# Substitutions in a nanobody against a DUF4314 domain-containing protein

The target was a DUF4314 domain-containing protein: MDEMNKKRIEVLKLQYPKGCTVELVHMDDEQAPPKGTKGVVIQVDDIGTLHVAWETGSTLGVVPGVDMVRKPGEEIPRHKIF

The starting nanobody, numbered sequentially, was: QVQLVESGGGLVQPGGSLRLSCAASGFTFSDYVMTWVRQAPGKGPEWIADINGGGNILRDDSTKGRFTISRDNAKNTLYLQMTSLKPEDTALYYCTASERWPFAGSDSEEYRGPGTQVTVSS

This is the structural model for those sequences.
Amino acid sequence: MDEMNKKRIEVLKLQYPKGCTVELVHMDDEQAPPKGTKGVVIQVDDIGTLHVAWETGSTLGVVPGVDMVRKPGEEIPRHKIF
Amino acid sequence: QVQLVESGGGLVQPGGSLRLSCAASGFTFSDYVMTWVRQAPGKGPEWIADINGGGNILRDDSTKGRFTISRDNAKNTLYLQMTSLKPEDTALYYCTASERWPFAGSDSEEYRGPGTQVTVSS
């Protein structure tokens, strides 16, 4: 179990590097930004939570598998500042 | 009464292709992270890929480019498209379902199907 999860977190960090742009699909939180809100990944921590700077000013973390984000198309710049 | 049932396995020659399916019932499919895992005889389980309800994919580099995970939430079905199959791909392939992405330190409940055998023989 732990070996597969370690690989998952390593892959997740590569897939969502700092500066990566994401779009909120779903978040189970009263303070969640609206669906479709864009954000920039700050980091992925060692338990797999995505820390995102949302365009609304929120920094609510994304729990992959419960909350949902997607990457906009590949043409969306990952380095764009809000 | 969660149920996961895999199908599509079988005997195939090297270089061949197979499409595996995992039919799910008993839970809200679109809320779950779905995973393909394989296990060859005498070896530990090997993670292939995860896909969440929104279509976000995590996948291991070793089968990247040959295996494609996908899901159809309207049909409650998970898929694994396998191409360029090699003898080392021979294994029992099974799907799992979890409310959370399976990460270190997680106690998320995980459901597992019985698997479908894939045999790649030259």
């Amino acid at each position: 179990m732990d070996e597969m999860n370690k690989k998952r977190i390593e892959v997740l960090k590569l897939q969502y590097p700092k500066g990566c742009t994401v779009e909120l699909v779903h978040m189970d939180d009263e303070q969640a930004p609206p669906k479709g809100t864009k954000g920039v990944v700050i980091q992925v921590d060692d338990i797999g939570t995505l820390h995102v700077a949302w365009e609304t000013g929120s920094t609510l973390g994304v729990v992959p598998g419960v909350d949902m984000v997607r990457k906009p198309g590949e043409e969306i710049p990952r380095h764009k500042i809000f | 009464q969660v149920q996961l049932v895999e199908s599509g396995g079988g005997l195939v020659q090297p270089g061949g292709s197979l499409r595996l399916s995992c039919a799910a019932s008993g839970f809200t499919f679109s809320d779950y992270v779905m995973t393909w895992v394989r296990q060859a005889p005498g070896k530990g389980p090997e993670w292939i890929a995860d896909i969440n309800g929104g279509g976000n994919i995590l996948r291991d580099d070793s089968t990247k480019g040959r295996f494609t995970i996908s899901r159809d939430n309207a049909k409650n079905t998970l898929y694994l498209q396998m191409t360029s199959l090699k003898p080392e791909d021979t294994a029992l392939y099974y799907c799992t379902a979890s409310e959370r992405w399976p990460f270190a330190g997680s106690d998320s409940e995980e459901y597992r199907g019985p698997g479908t055998q894939v045999t790649v023989s030259s």

All structures and effects described here were computed rather than measured, and real binding may differ.

1. Binder Leu58, which lay against target Leu12, was changed to Phe. With this substitution in the starting design, predicted binding was essentially unchanged. The ring also reached target Arg8 and Val11, but the pose shifted and CDR3 lost some contacts, perhaps cancelling the gain.

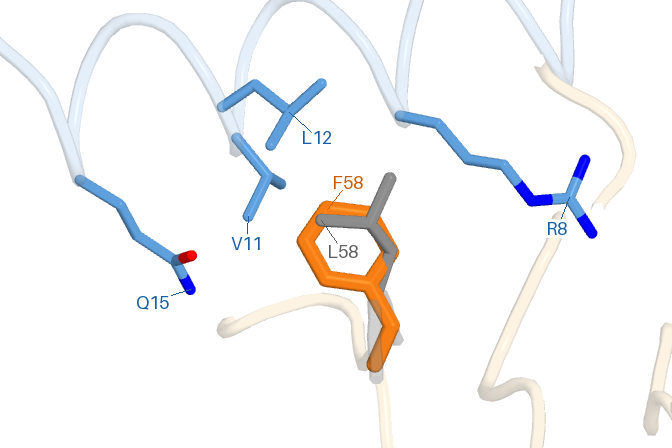
Leu58 to Phe near target Arg8, Val11 and Leu12, with the old side chain gray, the new one orange and target residues blue. Here and below, any dashes link polar atoms that lie close in one sampled model; the text goes by what most predictions agree on, which may be fewer bonds.

2. Pro102 to Tyr and Phe103 to Trp altered CDR3. Both old residues touched target Arg8, and the phenylalanine also met Ile9, Leu12, Gly48 and Pro64. The mutant was predicted to be as good a binder as the working design, still the starting sequence. Tyr102 had no steady partner and Trp103 met only target Asn5, so the contacts did not explain this tolerance.

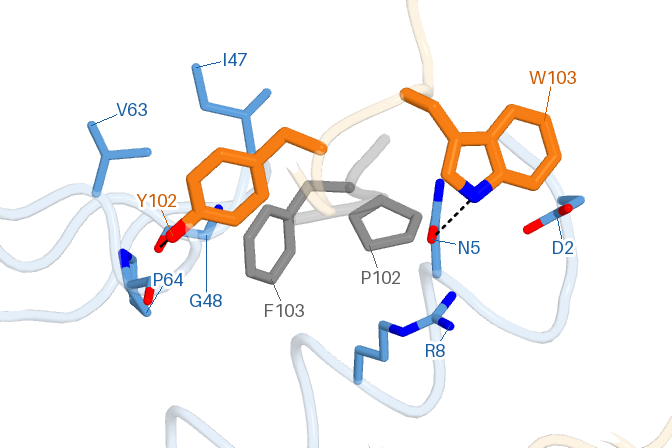
Pro102 to Tyr and Phe103 to Trp near target Asn5, Arg8 and Pro64, with the old binder overlaid on the new pose.

3. Binder Asn56, a CDR2 residue without a steady contact, became Phe. This sequence was expected to bind with unchanged tightness. The ring only grazed target Tyr16, probably burying too little surface to matter.

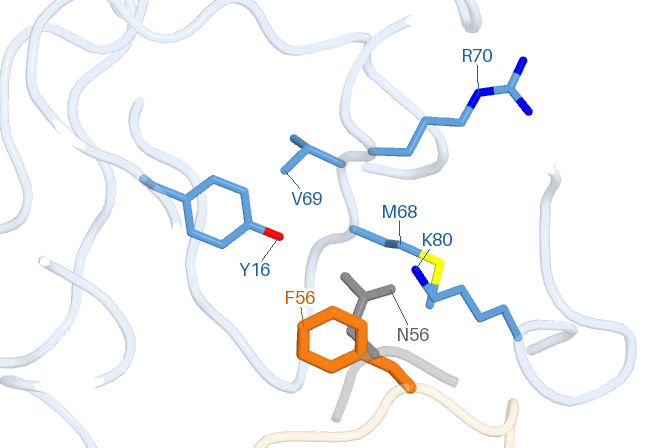
Asn56 to Phe near target Tyr16 and Met68.

4. Asn56 to Ala was paired with Leu58 to Ile; only the leucine had a partner, target Leu12. The computed verdict was neutral. Ala56 stayed free and Ile58 rested against target Arg8, suggesting that position 58 accepted various hydrophobic shapes.

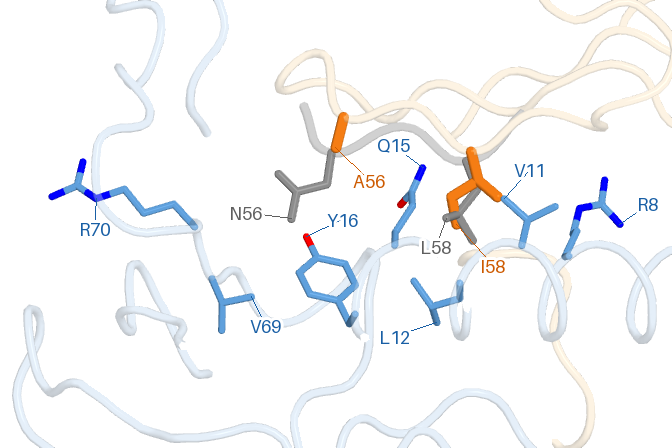
Asn56 to Ala and Leu58 to Ile near target Arg8, Leu12 and Tyr16.

5. Thr35 to Ser, Asp50 to Glu, Gly53 to Ala and Phe103 to Asp came together. Thr35 had brushed target Arg8, Asp50 had formed a salt bridge with it, Gly53 was free, and Phe103 lay between the target's helix and Pro64. The modeled complex was destabilized. No reliable pose emerged; placing a charge in a largely nonpolar site was one plausible cause.

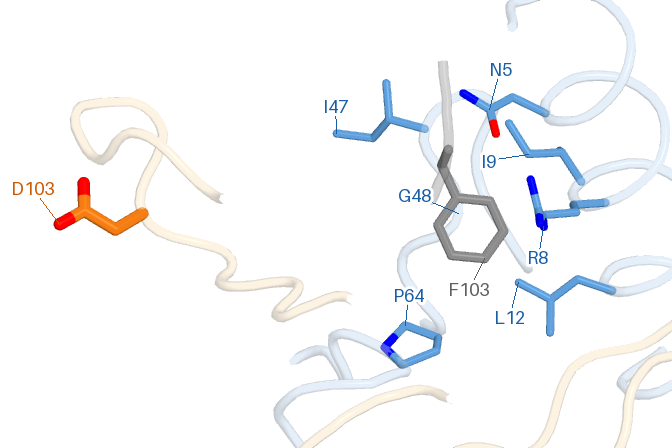
Phe103 to Asp, overlaid on the earlier pose, near target Ile9, Leu12 and Pro64.

6. Gly54 to Tyr and Asn56 to Gln replaced CDR2 residues lacking steady contacts. Their introduction improved predicted binding, and this mutant became the working design. Tyr54 lay against target Met68 and Lys80, while Gln56 met target Met68 and Ile76 and hydrogen-bonded to the Val69 backbone. Binder Asp31 also gained a salt bridge to target Lys80. Together, the larger side chains apparently extended the interface toward the target's C-terminal loop.

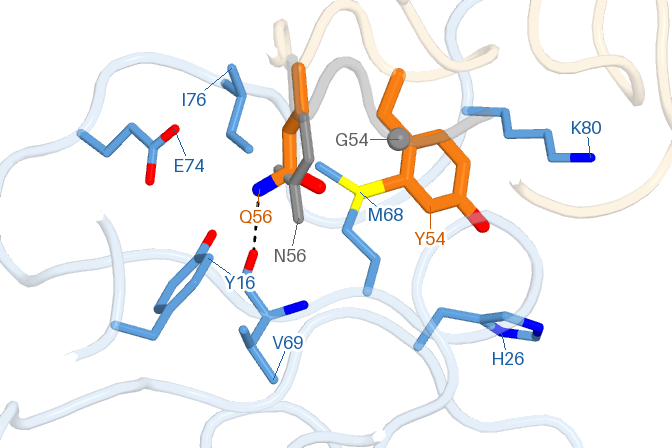
Gly54 to Tyr and Asn56 to Gln near target Met68, Val69, Ile76 and Lys80.

7. Gly53 to Ala was combined with Ala104 to Leu. The glycine had no partner, and Ala104 skimmed target Pro64. The mutant was predicted to match the working design. Ala53 grazed target Lys80 and Leu104 met target Val63, seemingly too little to count.

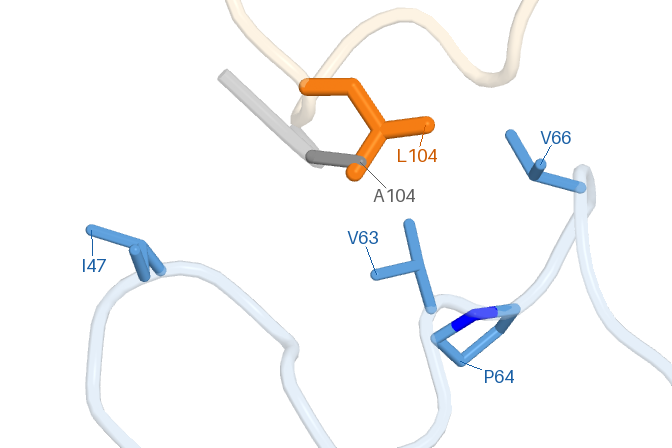
Ala104 to Leu near target Val63 and Pro64.

8. Tyr54 to Gly and Gln56 to Asn changed the pair around target Met68, while Arg100 to Gly and Ala104 to Gly removed side chains at target Val66 and Pro64, respectively. This sequence was expected to bind far more loosely. Its placement was uncertain. Undoing the CDR2 extension probably contributed, and the added glycines may have loosened CDR3.

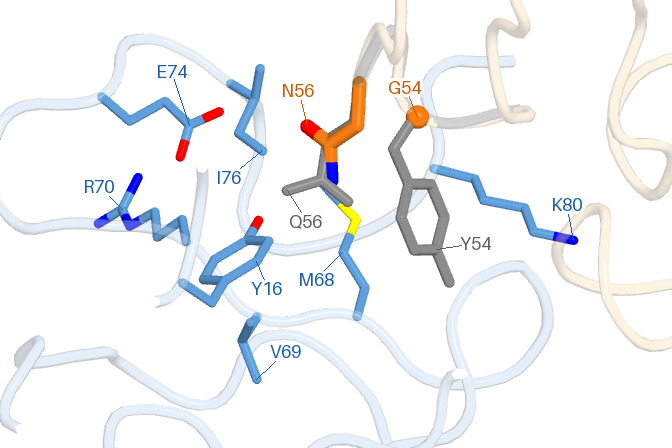
Tyr54 to Gly and Gln56 to Asn, overlaid on the earlier pose, near target Met68, Ile76 and Lys80.

9. CDR3 received Arg100 to Ile, Phe103 to Tyr, Ala104 to Leu and Gly105 to Ser. Arg100 had touched target Val66, Phe103 the helix, Gly48 and Pro64, and Ala104 only the edge of Pro64; Gly105 was free. The computed verdict was favorable, and all four were kept. Tyr103 retained most of the ring's packing and added a hydrogen bond to the target Pro64 backbone. Leu104 met target Gly65, Ser105 brushed target Asn5, and Ile100 had no partner. The new bond plausibly helped outweigh the loss of binder Asp31's salt bridge, though no substitution was isolated.

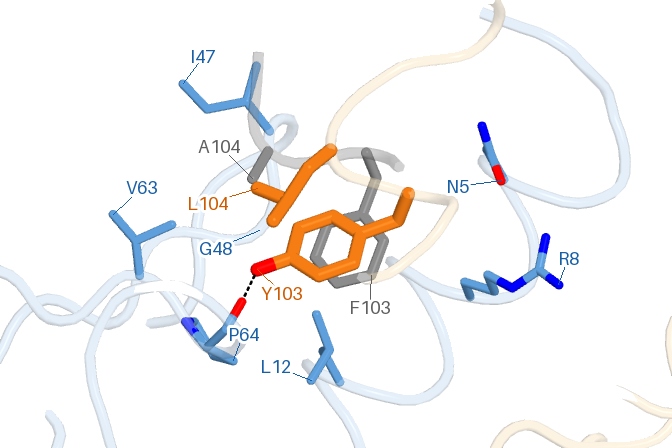
Phe103 to Tyr and Ala104 to Leu near target Arg8, Leu12 and Pro64.

10. Leu58 to His came with Ser106 to Leu. Leu58 had covered target Arg8, Val11 and Leu12, whereas Ser106 had no steady contact. In the model, the complex was greatly destabilized. No dependable pose remained, but since Phe and Ile had been tolerated at 58, histidine's polarity was a reasonable suspect, without excluding Leu106.

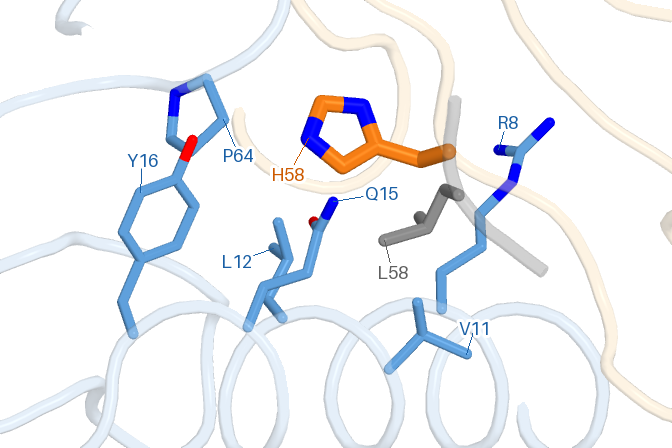
Leu58 to His near target Arg8, Val11 and Leu12.

11. Tyr103 to Ala removed the ring contacting target Asn5, Arg8, Ile9, Leu12 and Pro64. Introduced into the working design, it weakened predicted binding. Alanine reached only target Asn5 and Ile9, suggesting that tyrosine's wider packing, its hydrogen bond or both mattered here.

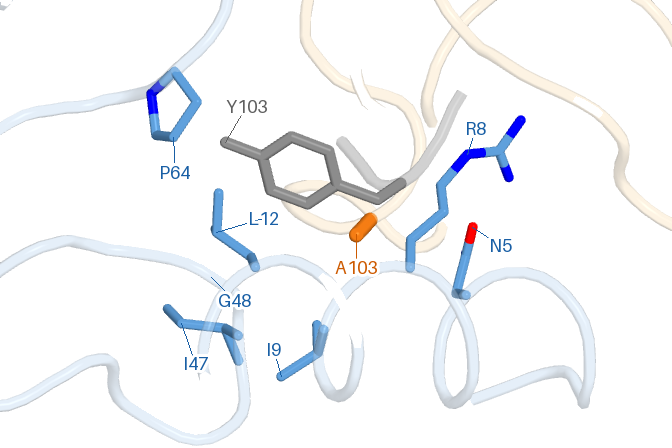
Tyr103 to Ala near target Asn5, Ile9, Leu12 and Pro64.

12. Binder Asn52, which skimmed target Met68, became Asp. The mutant was predicted to be a better binder and became the working design. Asp52 made no steady contact, but the salt bridge from binder Asp31 to target Lys80 returned. The benefit seemed indirect, perhaps because negative charge suited the target's basic C-terminal loop.

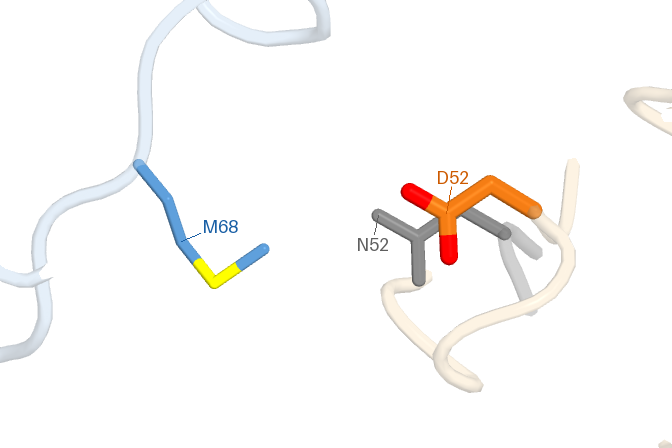
Asn52 to Asp near target Met68.

13. Tyr54 to Asn, Gln56 to Ile, Pro102 to Ala and Glu109 to Tyr were combined. Tyr54 had touched target Met68, His79, Lys80 and Phe82, and Gln56 shared Met68. Pro102 had met target Arg8 and hydrogen-bonded through its backbone to Asn5, while Glu109 grazed target Met4. This sequence was expected to bind much more loosely. Ile56 and Ala102 preserved their predecessors' contacts, but Asn54 and Tyr109 had none, and binder Asp31 lost its salt bridge. Losing the ring at 54 was a likely contributor.

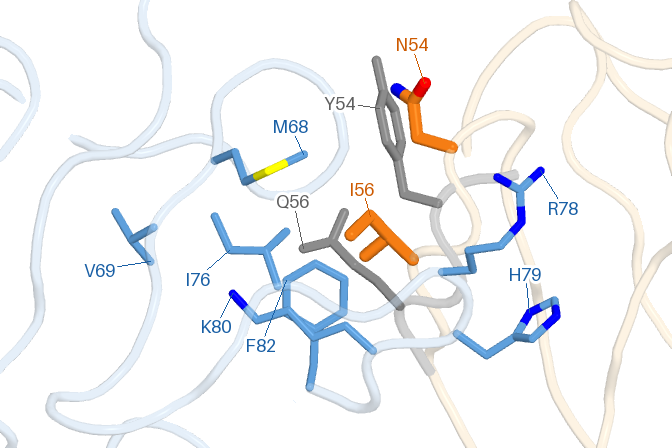
Tyr54 to Asn and Gln56 to Ile near target Met68, His79, Lys80 and Phe82.

14. Thr35 to Asp accompanied Tyr103 to Phe. Thr35 had brushed target Arg8, and Tyr103 had lain against the target helix while hydrogen-bonding to Pro64. The computed verdict was strongly detrimental. Asp35 gained a salt bridge to target Arg8, but Phe103 lost target Pro64 and binder Asp31 lost its bridge. Either the missing hydroxyl or a second acid near binder Asp50 could have been responsible.

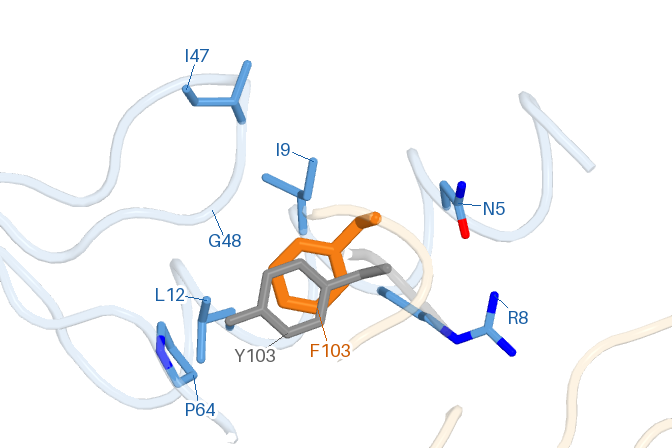
Tyr103 to Phe near target Arg8, Leu12 and Pro64.

15. Asp52 to Asn, Tyr54 to Asn, Gln56 to Ile and Pro102 to Gly came next. Asp52 had been free, Tyr54 and Gln56 had engaged the target's Met68 region, and Pro102 had held target Asn5 and Arg8. The modeled complex was greatly destabilized. Asn54 kept only target Met68, Ile56 made glancing contacts, and Gly102 lost target Arg8. Thinner packing in both loops, with binder Asp31 again unpaired, probably added up.

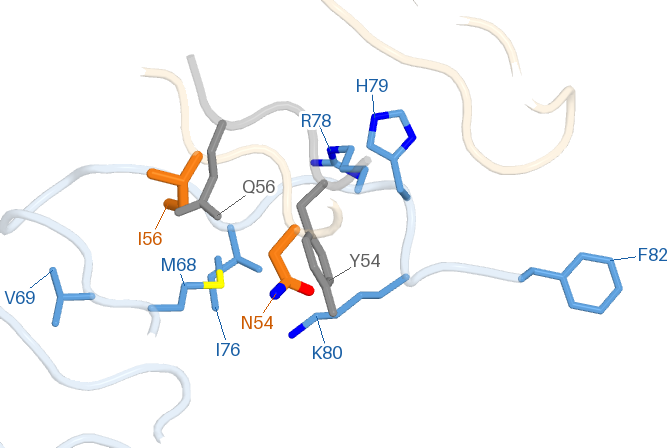
Tyr54 to Asn and Gln56 to Ile near target Met68, Val69 and Lys80.

16. Gly53 to Ala was paired with Arg59 to Leu. Gly53 had no partner, and Arg59 skimmed target Val11. Their introduction improved predicted binding, and both were kept. Ala53 lay against target Lys80 and formed a backbone-to-backbone hydrogen bond with Ile81, Leu59 still only skimmed target Val11, and CDR3 regained contacts. Ala53 had brought no gain in mutant 7, so the benefit may have depended on Leu59 or the intervening substitutions.

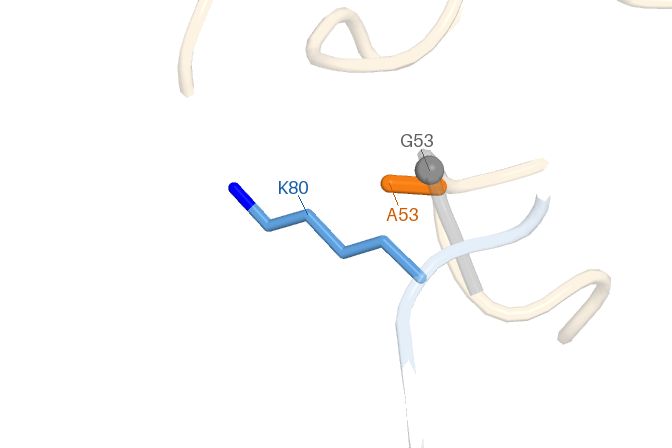
Gly53 to Ala near target Lys80.

17. Tyr54 to Gly and Gln56 to Val changed the pair covering target Met68, Ile76, His79 and Lys80, while Pro102 to Ala and Tyr103 to Leu changed the pair on the target helix. This sequence was expected to bind far more loosely. Gly54 had no partner, Val56 moved to target Phe82, Ala102 lost target Arg8, and Leu103 lost target Leu12 and Pro64. Smaller side chains likely left both patches underfilled.

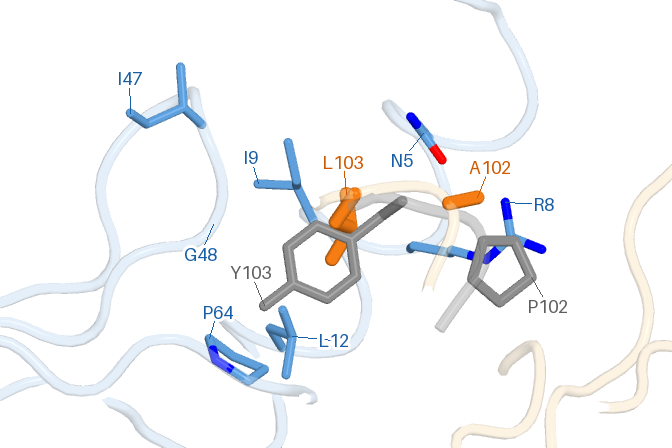
Pro102 to Ala and Tyr103 to Leu near target Arg8, Leu12 and Pro64.

18. Pro102 to Leu alone replaced the residue holding target Asn5 and Arg8. The computed verdict was strongly unfavorable. Leucine merely grazed both, the backbone hydrogen bond vanished, and binder Tyr103 lost target Ile9 and Leu12. Proline probably positioned this version of the loop, although the original loop had tolerated its replacement in mutant 2.

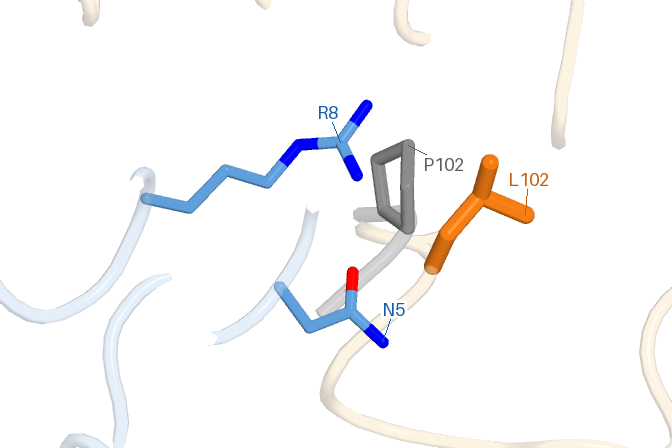
Pro102 to Leu near target Asn5 and Arg8.

19. Pro102 to Trp and Tyr103 to Arg replaced the pair spanning the target helix and Pro64. When they were modeled, the complex was greatly destabilized. Trp102 took over the helix contacts, while Arg103 moved to target Ile47, Gly48 and Val63, hydrogen-bonding to the Ile47 backbone. This rearrangement apparently could not replace the lost contacts of Tyr103 with target Pro64 and Leu104 with target Gly65.

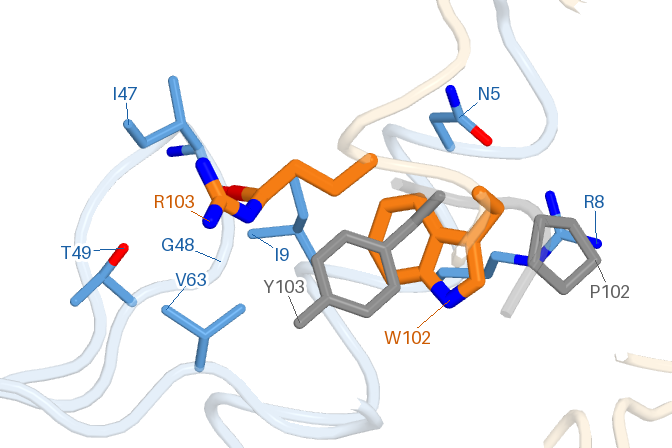
Pro102 to Trp and Tyr103 to Arg near target Arg8, Ile47 and Val63.

The best design was mutant 16, predicted to bind far better than the start. It carried Asn52 to Asp, Gly53 to Ala, Gly54 to Tyr, Asn56 to Gln, Arg59 to Leu, Arg100 to Ile, Phe103 to Tyr, Ala104 to Leu and Gly105 to Ser.

Its sequence was: QVQLVESGGGLVQPGGSLRLSCAASGFTFSDYVMTWVRQAPGKGPEWIADIDAYGQILLDDSTKGRFTISRDNAKNTLYLQMTSLKPEDTALYYCTASEIWPYLSSDSEEYRGPGTQVTVSS

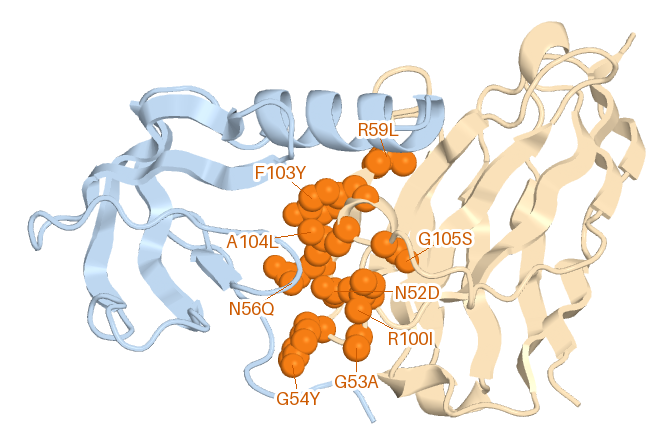
The final complex, with the target pale blue, the binder pale orange and side chains differing from the start as orange spheres.

The predictions favored a binder that held both the target's N-terminal helix and its C-terminal region. Along the helix, binder Val37, Pro45 and Trp47 covered target Met4, Asp50 paired with target Arg8, and a hydrophobic residue at 58 suited target Val11 and Leu12. In CDR3, the preference was for proline at 102 and tyrosine at 103, whose ring could pack against the helix while its hydroxyl could reach the target Pro64 backbone, with Trp101 and Leu104 alongside.

Around target Met68 and Lys80, the favored combination was acidic residues at binder positions 31 and 52, a small alanine at 53, an aromatic at 54 and glutamine at 56. The predictions argued against leucine at 102 and alanine at 103 and, less directly because other substitutions came along, against charge at 103, small residues at 54, histidine at 58 and aspartate at 35.